# Mutating a minibinder against a Kiloniella AsnC-type protein

The target was an HTH asnC-type domain-containing protein from Kiloniella: MDNTDQELIALLRRDARQPVVSLAHKLGISRATVQNRIHRLLQQNVIQGFTIKSSNTDAQAPIRAHARIKMRSKSNKRIMAYLSGRTEIVALHTISGPYDILVEIHTQSLENLDSALADIRTHEDVMETETNILLATHYQ

The starting design was a 68-residue minibinder: GNVTYTPTVRDSVEFSGPDARAQALEQVRAFMERVPAEVDPYDGSRWVVVIKEKGGRWVVTLVEYTPN

Predicted starting complex, target first:
Amino acid sequence: MDNTDQELIALLRRDARQPVVSLAHKLGISRATVQNRIHRLLQQNVIQGFTIKSSNTDAQAPIRAHARIKMRSKSNKRIMAYLSGRTEIVALHTISGPYDILVEIHTQSLENLDSALADIRTHEDVMETETNILLATHYQ
Amino acid sequence: GNVTYTPTVRDSVEFSGPDARAQALEQVRAFMERVPAEVDPYDGSRWVVVIKEKGGRWVVTLVEYTPN
Repeated sequence: MDNTDQELIALLRRDARQPVVSLAHKLGISRATVQNRIHRLLQQNVIQGFTIKSSNTDAQAPIRAHARIKMRSKSNKRIMAYLSGRTEIVALHTISGPYDILVEIHTQSLENLDSALADIRTHEDVMETETNILLATHYQ
Repeated sequence: GNVTYTPTVRDSVEFSGPDARAQALEQVRAFMERVPAEVDPYDGSRWVVVIKEKGGRWVVTLVEYTPN
């Protein structure tokens, strides 16, 4: 990933709805090159997608949790694919230490959290889980 | 500026057997209700409920992170 890719990602982090012509102007490259770089970054999973921030998603405070998952084996390709497909998982990390994977989970309720964790625990590659439920609201 | 935190286990309950998952969920609710209503956003504690599951053994822990 070169300096132009890094600048493109930074611009998109600020405003993903910028027209391609605006991005091209700011980067000093052609519109076609911007489009090709975005497509390549998406294909390579450097840019994993685009989303919105919404203050109106479920007016109740959502349940936020961090789950640490210990795998039965060191190979985690199957579980990573499985976890990436779940909508309640907002971030997914490979980590070091006694656990192998850290997931950030947002759900509507404790019942939804429990159901999601139960699904994860039944995956054949999962040995144990440790989940931290975030209770205090902090400034975003 | 730097704020660091010291964790303190305030309570921990273990469950096993066929009802352990349901018991753990109810313990999570009970711990969430114990978090003090007054939390100072600048100098107050941070609270976490931890659920650990391994081989049908469930441990639910209430942890207070006190600012140093």

The site spanned a target helix bearing Leu110, Glu111, Asp114 and Arg121, a strand running through Glu128 to Ile133, and Leu135 in the loop beyond. The binder's helix lay against the target's helix, while its second strand paired with the target's strand through backbone hydrogen bonds. Below, residues numbered above 100 belong to the target and all others to the binder.

Every structure and binding effect here came from computation, not from measurement. Each round mutated the best design so far, called the reference, and was judged against it.

## Round 1: V28T

Val28, in the binder's helix, packed against the target's Leu110 and Ile133. Per the model, V28T probably boosted affinity, and it became the reference.

Thr28 stayed against Leu110 but no longer packed on Ile133. Threonine keeps valine's branched shape while replacing a methyl with a hydroxyl, but the contacts did not explain the gain.

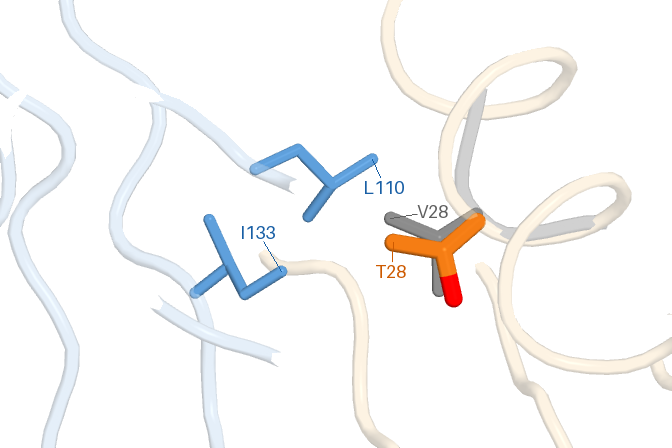
V28T beside Leu110 and Ile133, with the old side chain gray, the new one orange and target residues blue, as in all close-ups. Each close-up shows one of several predicted models, with close polar atoms joined by dashes; some don't hold up in repeat predictions, and the text doesn't count them.

## Round 2: S45N and R46E

Neither Ser45, in a loop, nor Arg46, on the second strand, had a steady target contact. With S45N and R46E in place, the binder appeared to match the reference in predicted binding, and the pair was not kept.

Both new residues only grazed the target's His138, which may be why even a charge reversal mattered little.

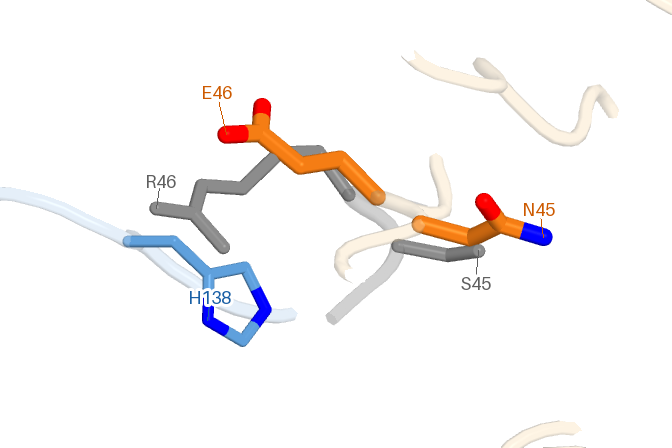
R46E and S45N, with the target's His138.

## Round 3: S45N and W58F

Loop residue Ser45 had no steady contact, whereas Trp58, on the third strand, rested against the target's Arg121. The takeaway for S45N with W58F was that predicted binding improved, so both entered the reference.

Asn45 stayed clear of the target, and Phe58 still lay against Arg121. Elsewhere, Arg21 gained packing on Ala118, while Trp47 lost its packing on Leu135 and Ile51 its packing on Ile133. Aromatic rings suit arginine's flat, charged end, and the smaller ring may have fitted better, though W58F was never tested alone.

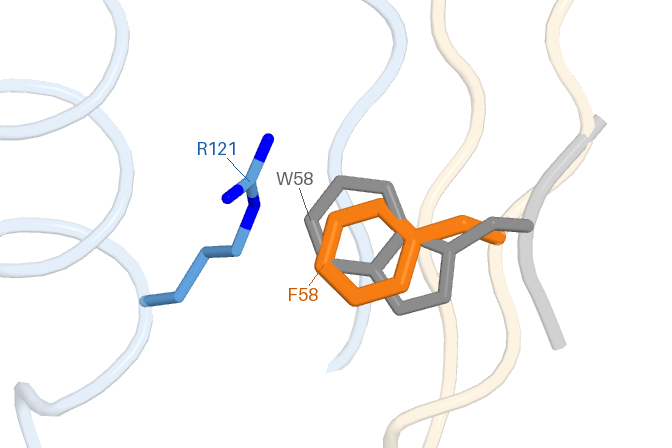
W58F, with the target's Arg121.

## Round 4: P36A

Pro36 sat in the binder's helix without a steady target contact. The binder with P36A was expected to bind about as avidly as the reference, which stayed unchanged.

Ala36 made no steady contact either. Trp47 regained packing and a backbone hydrogen bond with Leu135, to no evident benefit.

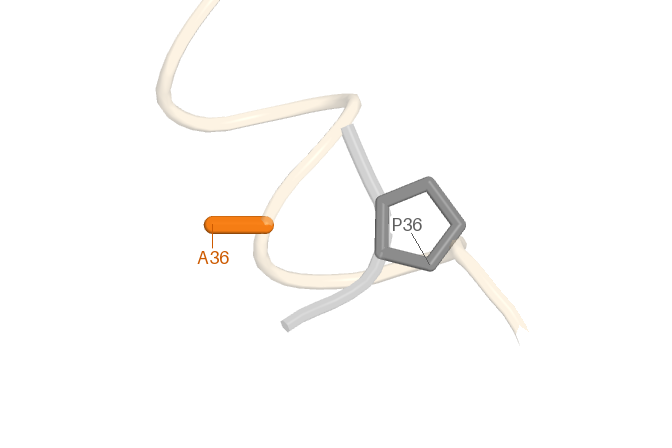
P36A, with no target residue close enough to draw.

## Round 5: V35I, V49Q and E53L

Val35, in the helix, packed on the target's Leu135. On the second strand, Val49 hydrogen-bonded through its backbone to Ile133. Glu53 did likewise with Thr129, and also packed against Arg121 and formed a salt bridge with it. With V35I, V49Q and E53L, predicted binding came out far weaker, and the variant was dropped.

The model could not place this binder with confidence, so its contacts were unknown. Leucine cannot form a salt bridge, and glutamine put a polar group near hydrophobic target residues; either could have contributed.

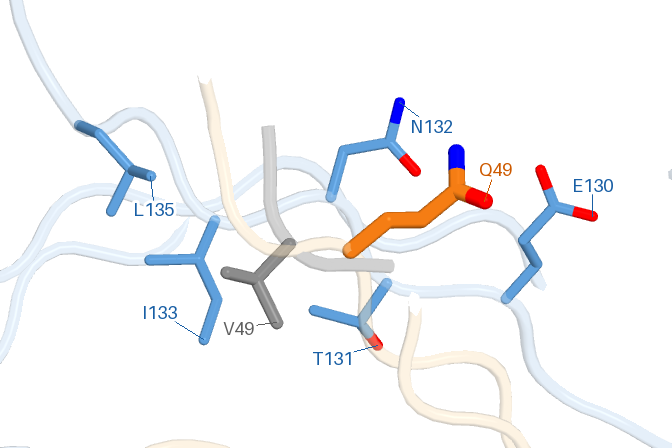
V49Q laid onto the earlier design's pose, with the target's Glu130 through Ile133 and Leu135.

## Round 6: V39Y and V49G

Loop residue Val39 brushed the target's His138, and Val49 was backbone-paired with Ile133. Per the model, V39Y with V49G probably lowered affinity, so the reference stood.

Tyr39 packed on Ala136, and Gly49 kept the backbone bond. Trp47 gained a backbone bond to Leu135, and Ile51 gained packing on Ile133 as Met32 lost it. Glycine favors strands much less than valine does, so it may have loosened the pairing.

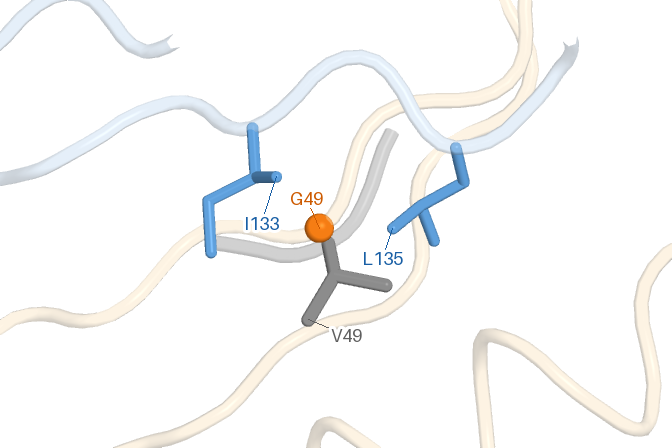
V49G, with the target's Ile133 and Leu135.

## Round 7: R21H and R29S

Both arginines lay in the binder's helix. Arg21 formed a salt bridge with the target's Asp114 and packed on it and Ala118; Arg29 bridged to Glu111 and packed on Leu110. With R21H and R29S in place, the binder appeared to underperform the reference badly in the prediction, and it was discarded.

His21 still packed on Asp114 and hydrogen-bonded to it, while Ser29 scarcely reached Leu110. The salt bridges were gone, suggesting that this acidic helix favors long, positive side chains.

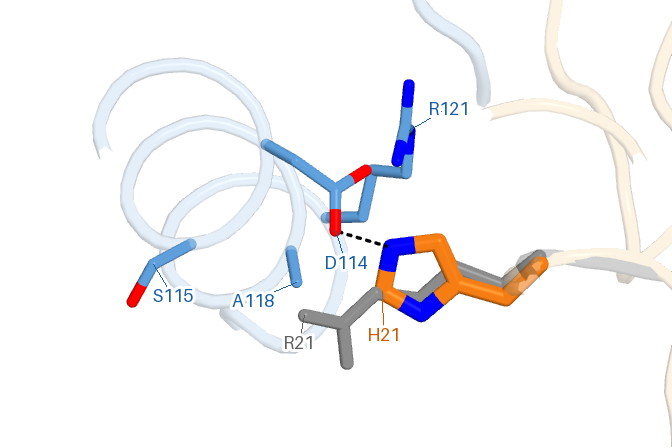
R21H, with the target's Asp114, Ser115, Ala118 and Arg121.

## Round 8: P41D, E53Q and K54D

Loop residue Pro41 skimmed the target's His138 and Tyr139. On the second strand, Glu53 formed a salt bridge with Arg121, and Lys54 with Glu128. The takeaway for P41D, E53Q and K54D was that predicted binding deteriorated sharply, and none was kept.

Asp41 gained a hydrogen bond to His138 involving the backbone. Gln53 retained its packing and backbone pairing but lost the salt bridge, and Asp54 put a negative charge beside Glu128. Lost attraction and new repulsion plausibly explained the drop.

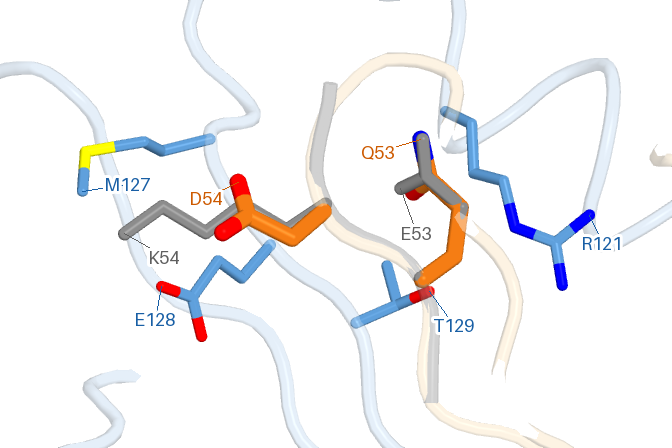
E53Q and K54D, with the target's Arg121, Met127, Glu128 and Thr129.

## Round 9: T8R, P36A and V39A

Thr8, on the first strand, and Pro36, in the helix, had no steady contacts; loop residue Val39 lightly touched the target's His138. The binder with T8R, P36A and V39A was expected to bind more avidly, and it became the reference.

None of the new residues touched the target steadily, although Trp47 regained packing on Leu135. P36A alone had restored that packing without benefit in round 4, so the contacts left this gain unexplained.

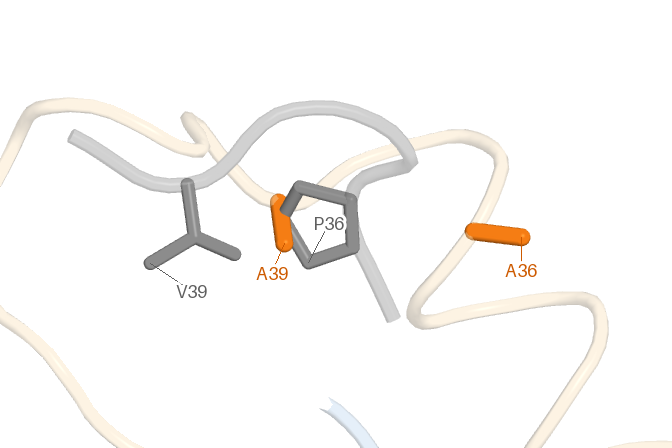
V39A and P36A, with the old binder laid onto the new pose and no target residue close enough to draw.

## Round 10: S16A

Ser16 occupied a loop with no steady target contact. With S16A, predicted binding came out about equal to that of the reference, which was retained.

Ala16 also stayed off the interface, so the lost hydroxyl presumably had no role there.

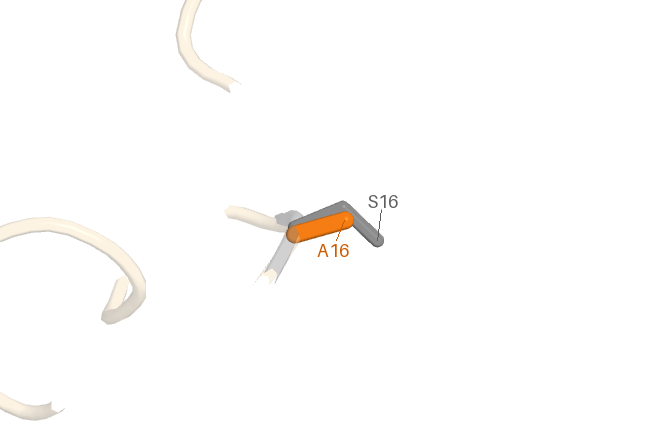
S16A, with no target residue close enough to draw.

## Round 11: G55R

Gly55, in the loop after the second strand, just brushed the target's Met127. Per the model, G55R probably left affinity about the same, and it was not adopted.

Arg55 made similarly faint contact, its charge apparently finding no partner.

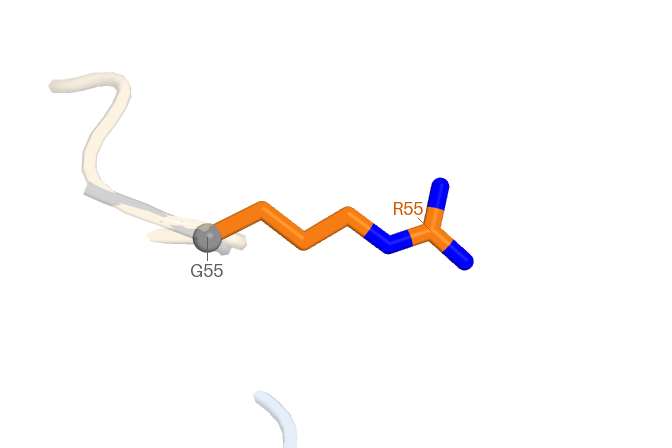
G55R, with no target residue close enough to draw.

## Round 12: L25F, R29L and K54M

In the helix, Leu25 packed on the target's Leu110 and Asp114, and Arg29 packed on Leu110 and bridged to Glu111. Strand residue Lys54 bridged to Glu128. With L25F, R29L and K54M in place, the binder appeared to underperform the reference in predicted binding, and it was set aside.

Phe25 extended its packing to Glu111, while Leu29 and Met54 kept their packing but could not form salt bridges. Glu53 also lost its bridge to Arg121, and Lys52 its packing on Glu130. Hydrophobic contact seemed a poor substitute for paired charges.

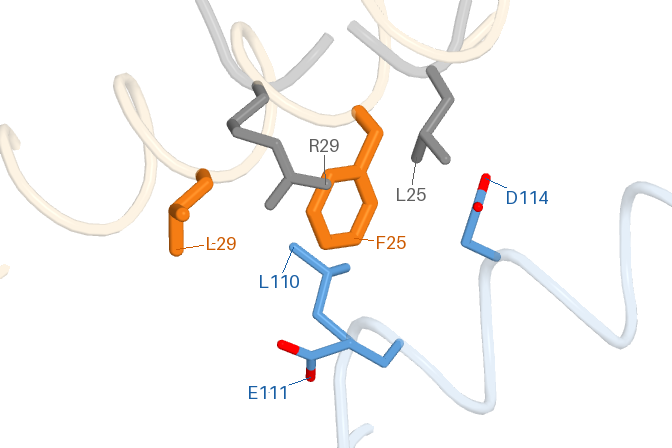
L25F and R29L, with the target's Leu110, Glu111 and Asp114.

## Round 13: L25Y, V50I and E53G

Leu25 lay against the target's Leu110 and Asp114. On the second strand, Val50 packed on Glu130, and Glu53 bridged to Arg121. The takeaway for L25Y, V50I and E53G was that predicted binding deteriorated, leaving the reference unchanged.

Ile50 still packed on Glu130, but Gly53 kept only the backbone bond to Thr129. Tyr25 reached Glu111, possibly displacing Arg29, whose salt bridge there disappeared. The binder's Arg21 also came close to the like-charged Arg121. Disrupted charge pairing was again a plausible cause.

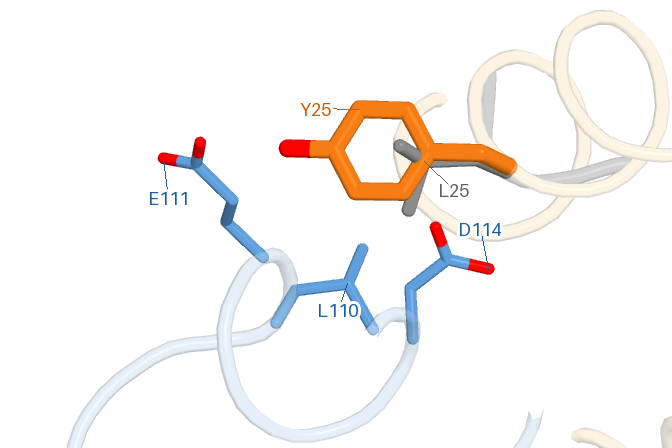
L25Y, with the target's Leu110, Glu111 and Asp114.

## Round 14: A37R

Ala37, in the binder's helix, had no steady target contact. The binder with A37R was expected to bind about as avidly as the reference, and the mutation was not carried forward.

Arg37 found no steady partner despite its length, which probably explained the indifference.

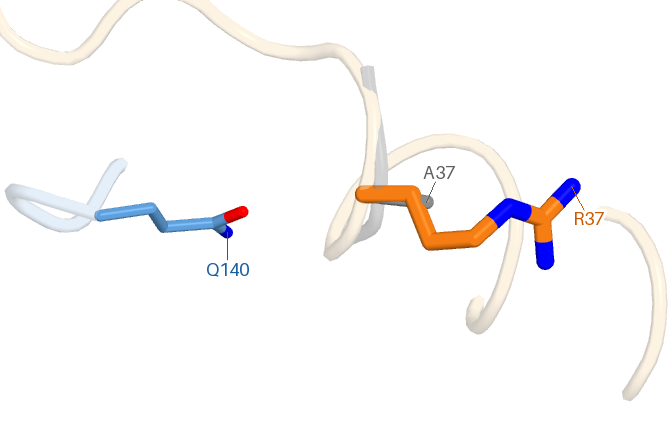
A37R, with the target's Gln140.

## Round 15: V49L and F58M

Val49 was backbone-paired with the target's Ile133 and now also packed on Leu135, while Phe58 rested against Arg121. With V49L and F58M, predicted binding came out weaker, and neither was kept.

Leu49 preserved valine's contacts, but Met58 hardly reached Arg121. Losing the aromatic face may have been the cost, although leucine also favors strands less than valine does.

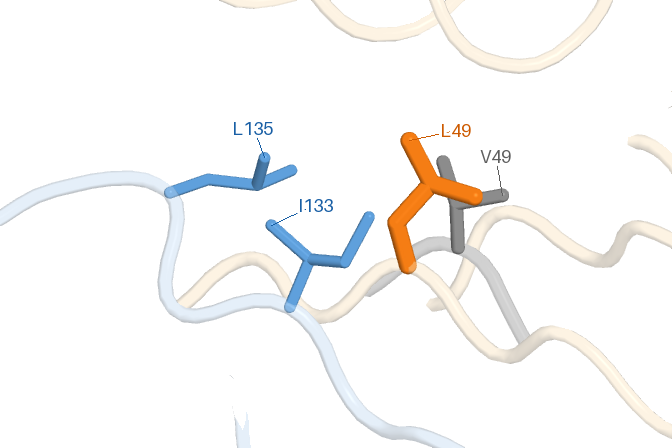
V49L, with the target's Ile133 and Leu135.

## Round 16: V50F, K54S and F58S

Val50 packed on the target's Glu130, Lys54 bridged to Glu128, and Phe58 lay against Arg121. Per the model, V50F, K54S and F58S together probably lowered affinity greatly, so the reference stood.

Phe50 packed on Asn132 instead, Ser54 touched Glu128 without a salt bridge, and Ser58 had no steady contact. Tyr42 gained packing on Gln140, Ile51 on Ile133, and Glu53 a hydrogen bond to Arg121 involving the backbone. These additions apparently could not replace the lost charge and ring.

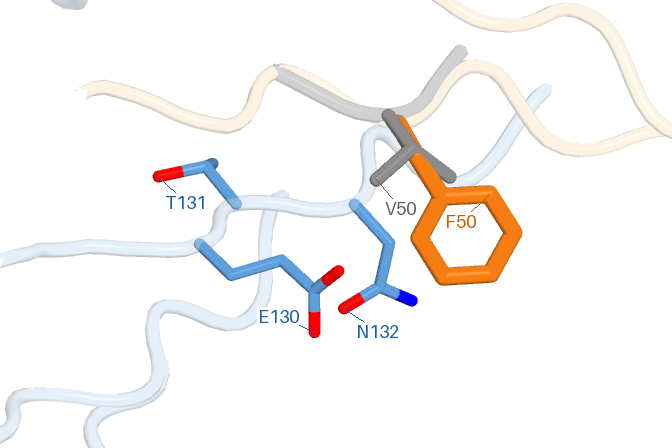
V50F, with the target's Glu130, Thr131 and Asn132.

## Round 17: R21K, G44L and E53I

Arg21 bridged to the target's Asp114 and packed on Ala118, loop residue Gly44 had no steady contact, and Glu53 bridged to Arg121. With R21K, G44L and E53I in place, the binder appeared to fall far short of the reference in predicted binding, and it was dropped.

No reliable binding pose emerged. As in round 5, a hydrophobic residue had replaced Glu53, making the missing charge a suspect. Lysine's shorter reach or the loss of a flexible glycine could also have mattered.

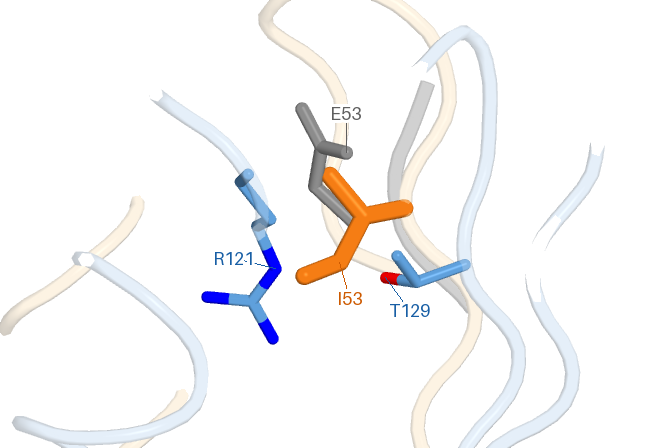
E53I laid onto the earlier design's pose, with the target's Arg121 and Thr129.

## Round 18: S12T and E14P

Ser12 and Glu14 lay on the first strand, with no steady target contacts. The takeaway for S12T with E14P was that predicted binding held steady, and the reference remained.

Both replacements stayed off the interface. Proline often disrupts strands, but it seemed tolerated here.

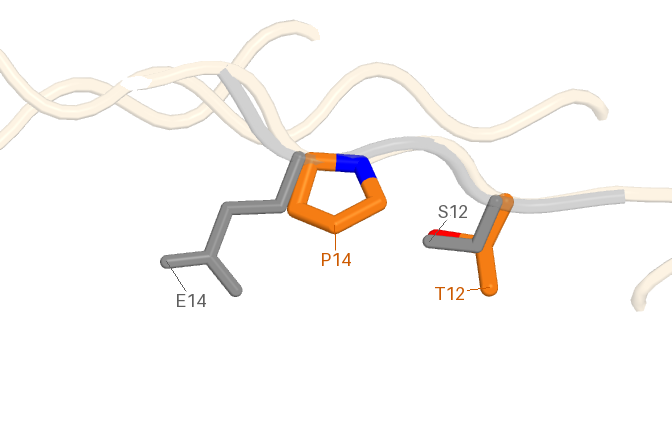
S12T and E14P, with no target residue close enough to draw.

## Round 19: V35A and V50H

Helix residue Val35 packed on the target's Leu135, and strand residue Val50 on Glu130. The binder with V35A and V50H was expected to bind less avidly than the reference, and it was not kept.

His50 packed on Glu130 and added a hydrogen bond to it, but Ala35 only grazed Leu135. Thinner hydrophobic packing may have outweighed the new bond, or histidine may have suited the strand less well.

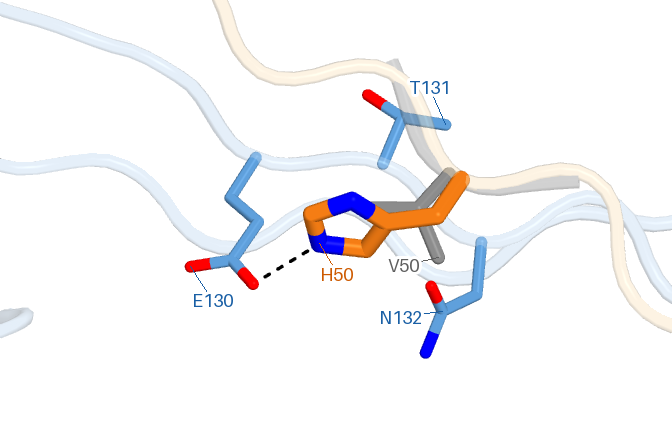
V50H, with the target's Glu130, Thr131 and Asn132.

## The final design

The best design was the round 9 reference, carrying T8R, V28T, P36A, V39A, S45N and W58F: GNVTYTPRVRDSVEFSGPDARAQALEQTRAFMERVAAEADPYDGNRWVVVIKEKGGRFVVTLVEYTPN

Its interface was modelled with confidence, and it was predicted to bind far better than the starting design.

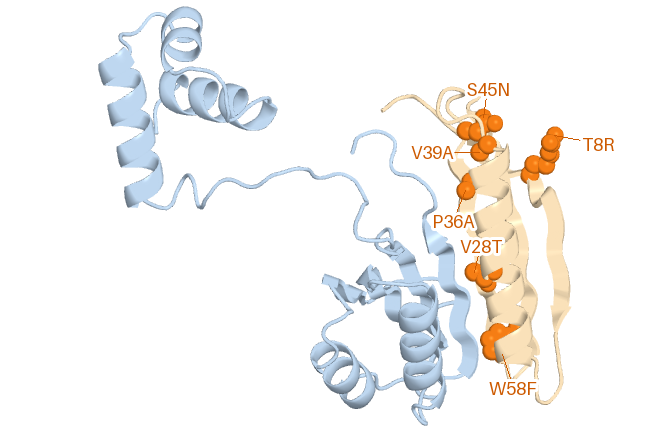
The final complex, with the target pale blue, the binder pale orange and side chains that differ from the start as orange spheres.

## What this target wants from a binder

The predictions favored complementary charges: binder Arg21 facing target Asp114, Arg29 facing Glu111, Glu53 facing Arg121, and Lys54 facing Glu128. Every variant that replaced any of these fared worse, though always alongside other mutations.

They also favored a strand pairing through the backbones of Val49, Ile51 and Glu53, with valines at 49 and 50. Leu25, Thr28 and Met32 covered the target's Leu110, while Met32, Val35, Trp47 and Val49 gathered around Leu135. Position 58 did best with an aromatic ring against Arg121, preferably phenylalanine.

On these predictions, the changes to avoid were removing salt bridges, placing an acid beside Glu128, putting glycine in the pairing strand, bulky rings at 25, and shrinking Val35. Changes away from the interface were mostly neutral, round 9 being the exception, and an added contact alone was no assurance of better predicted binding.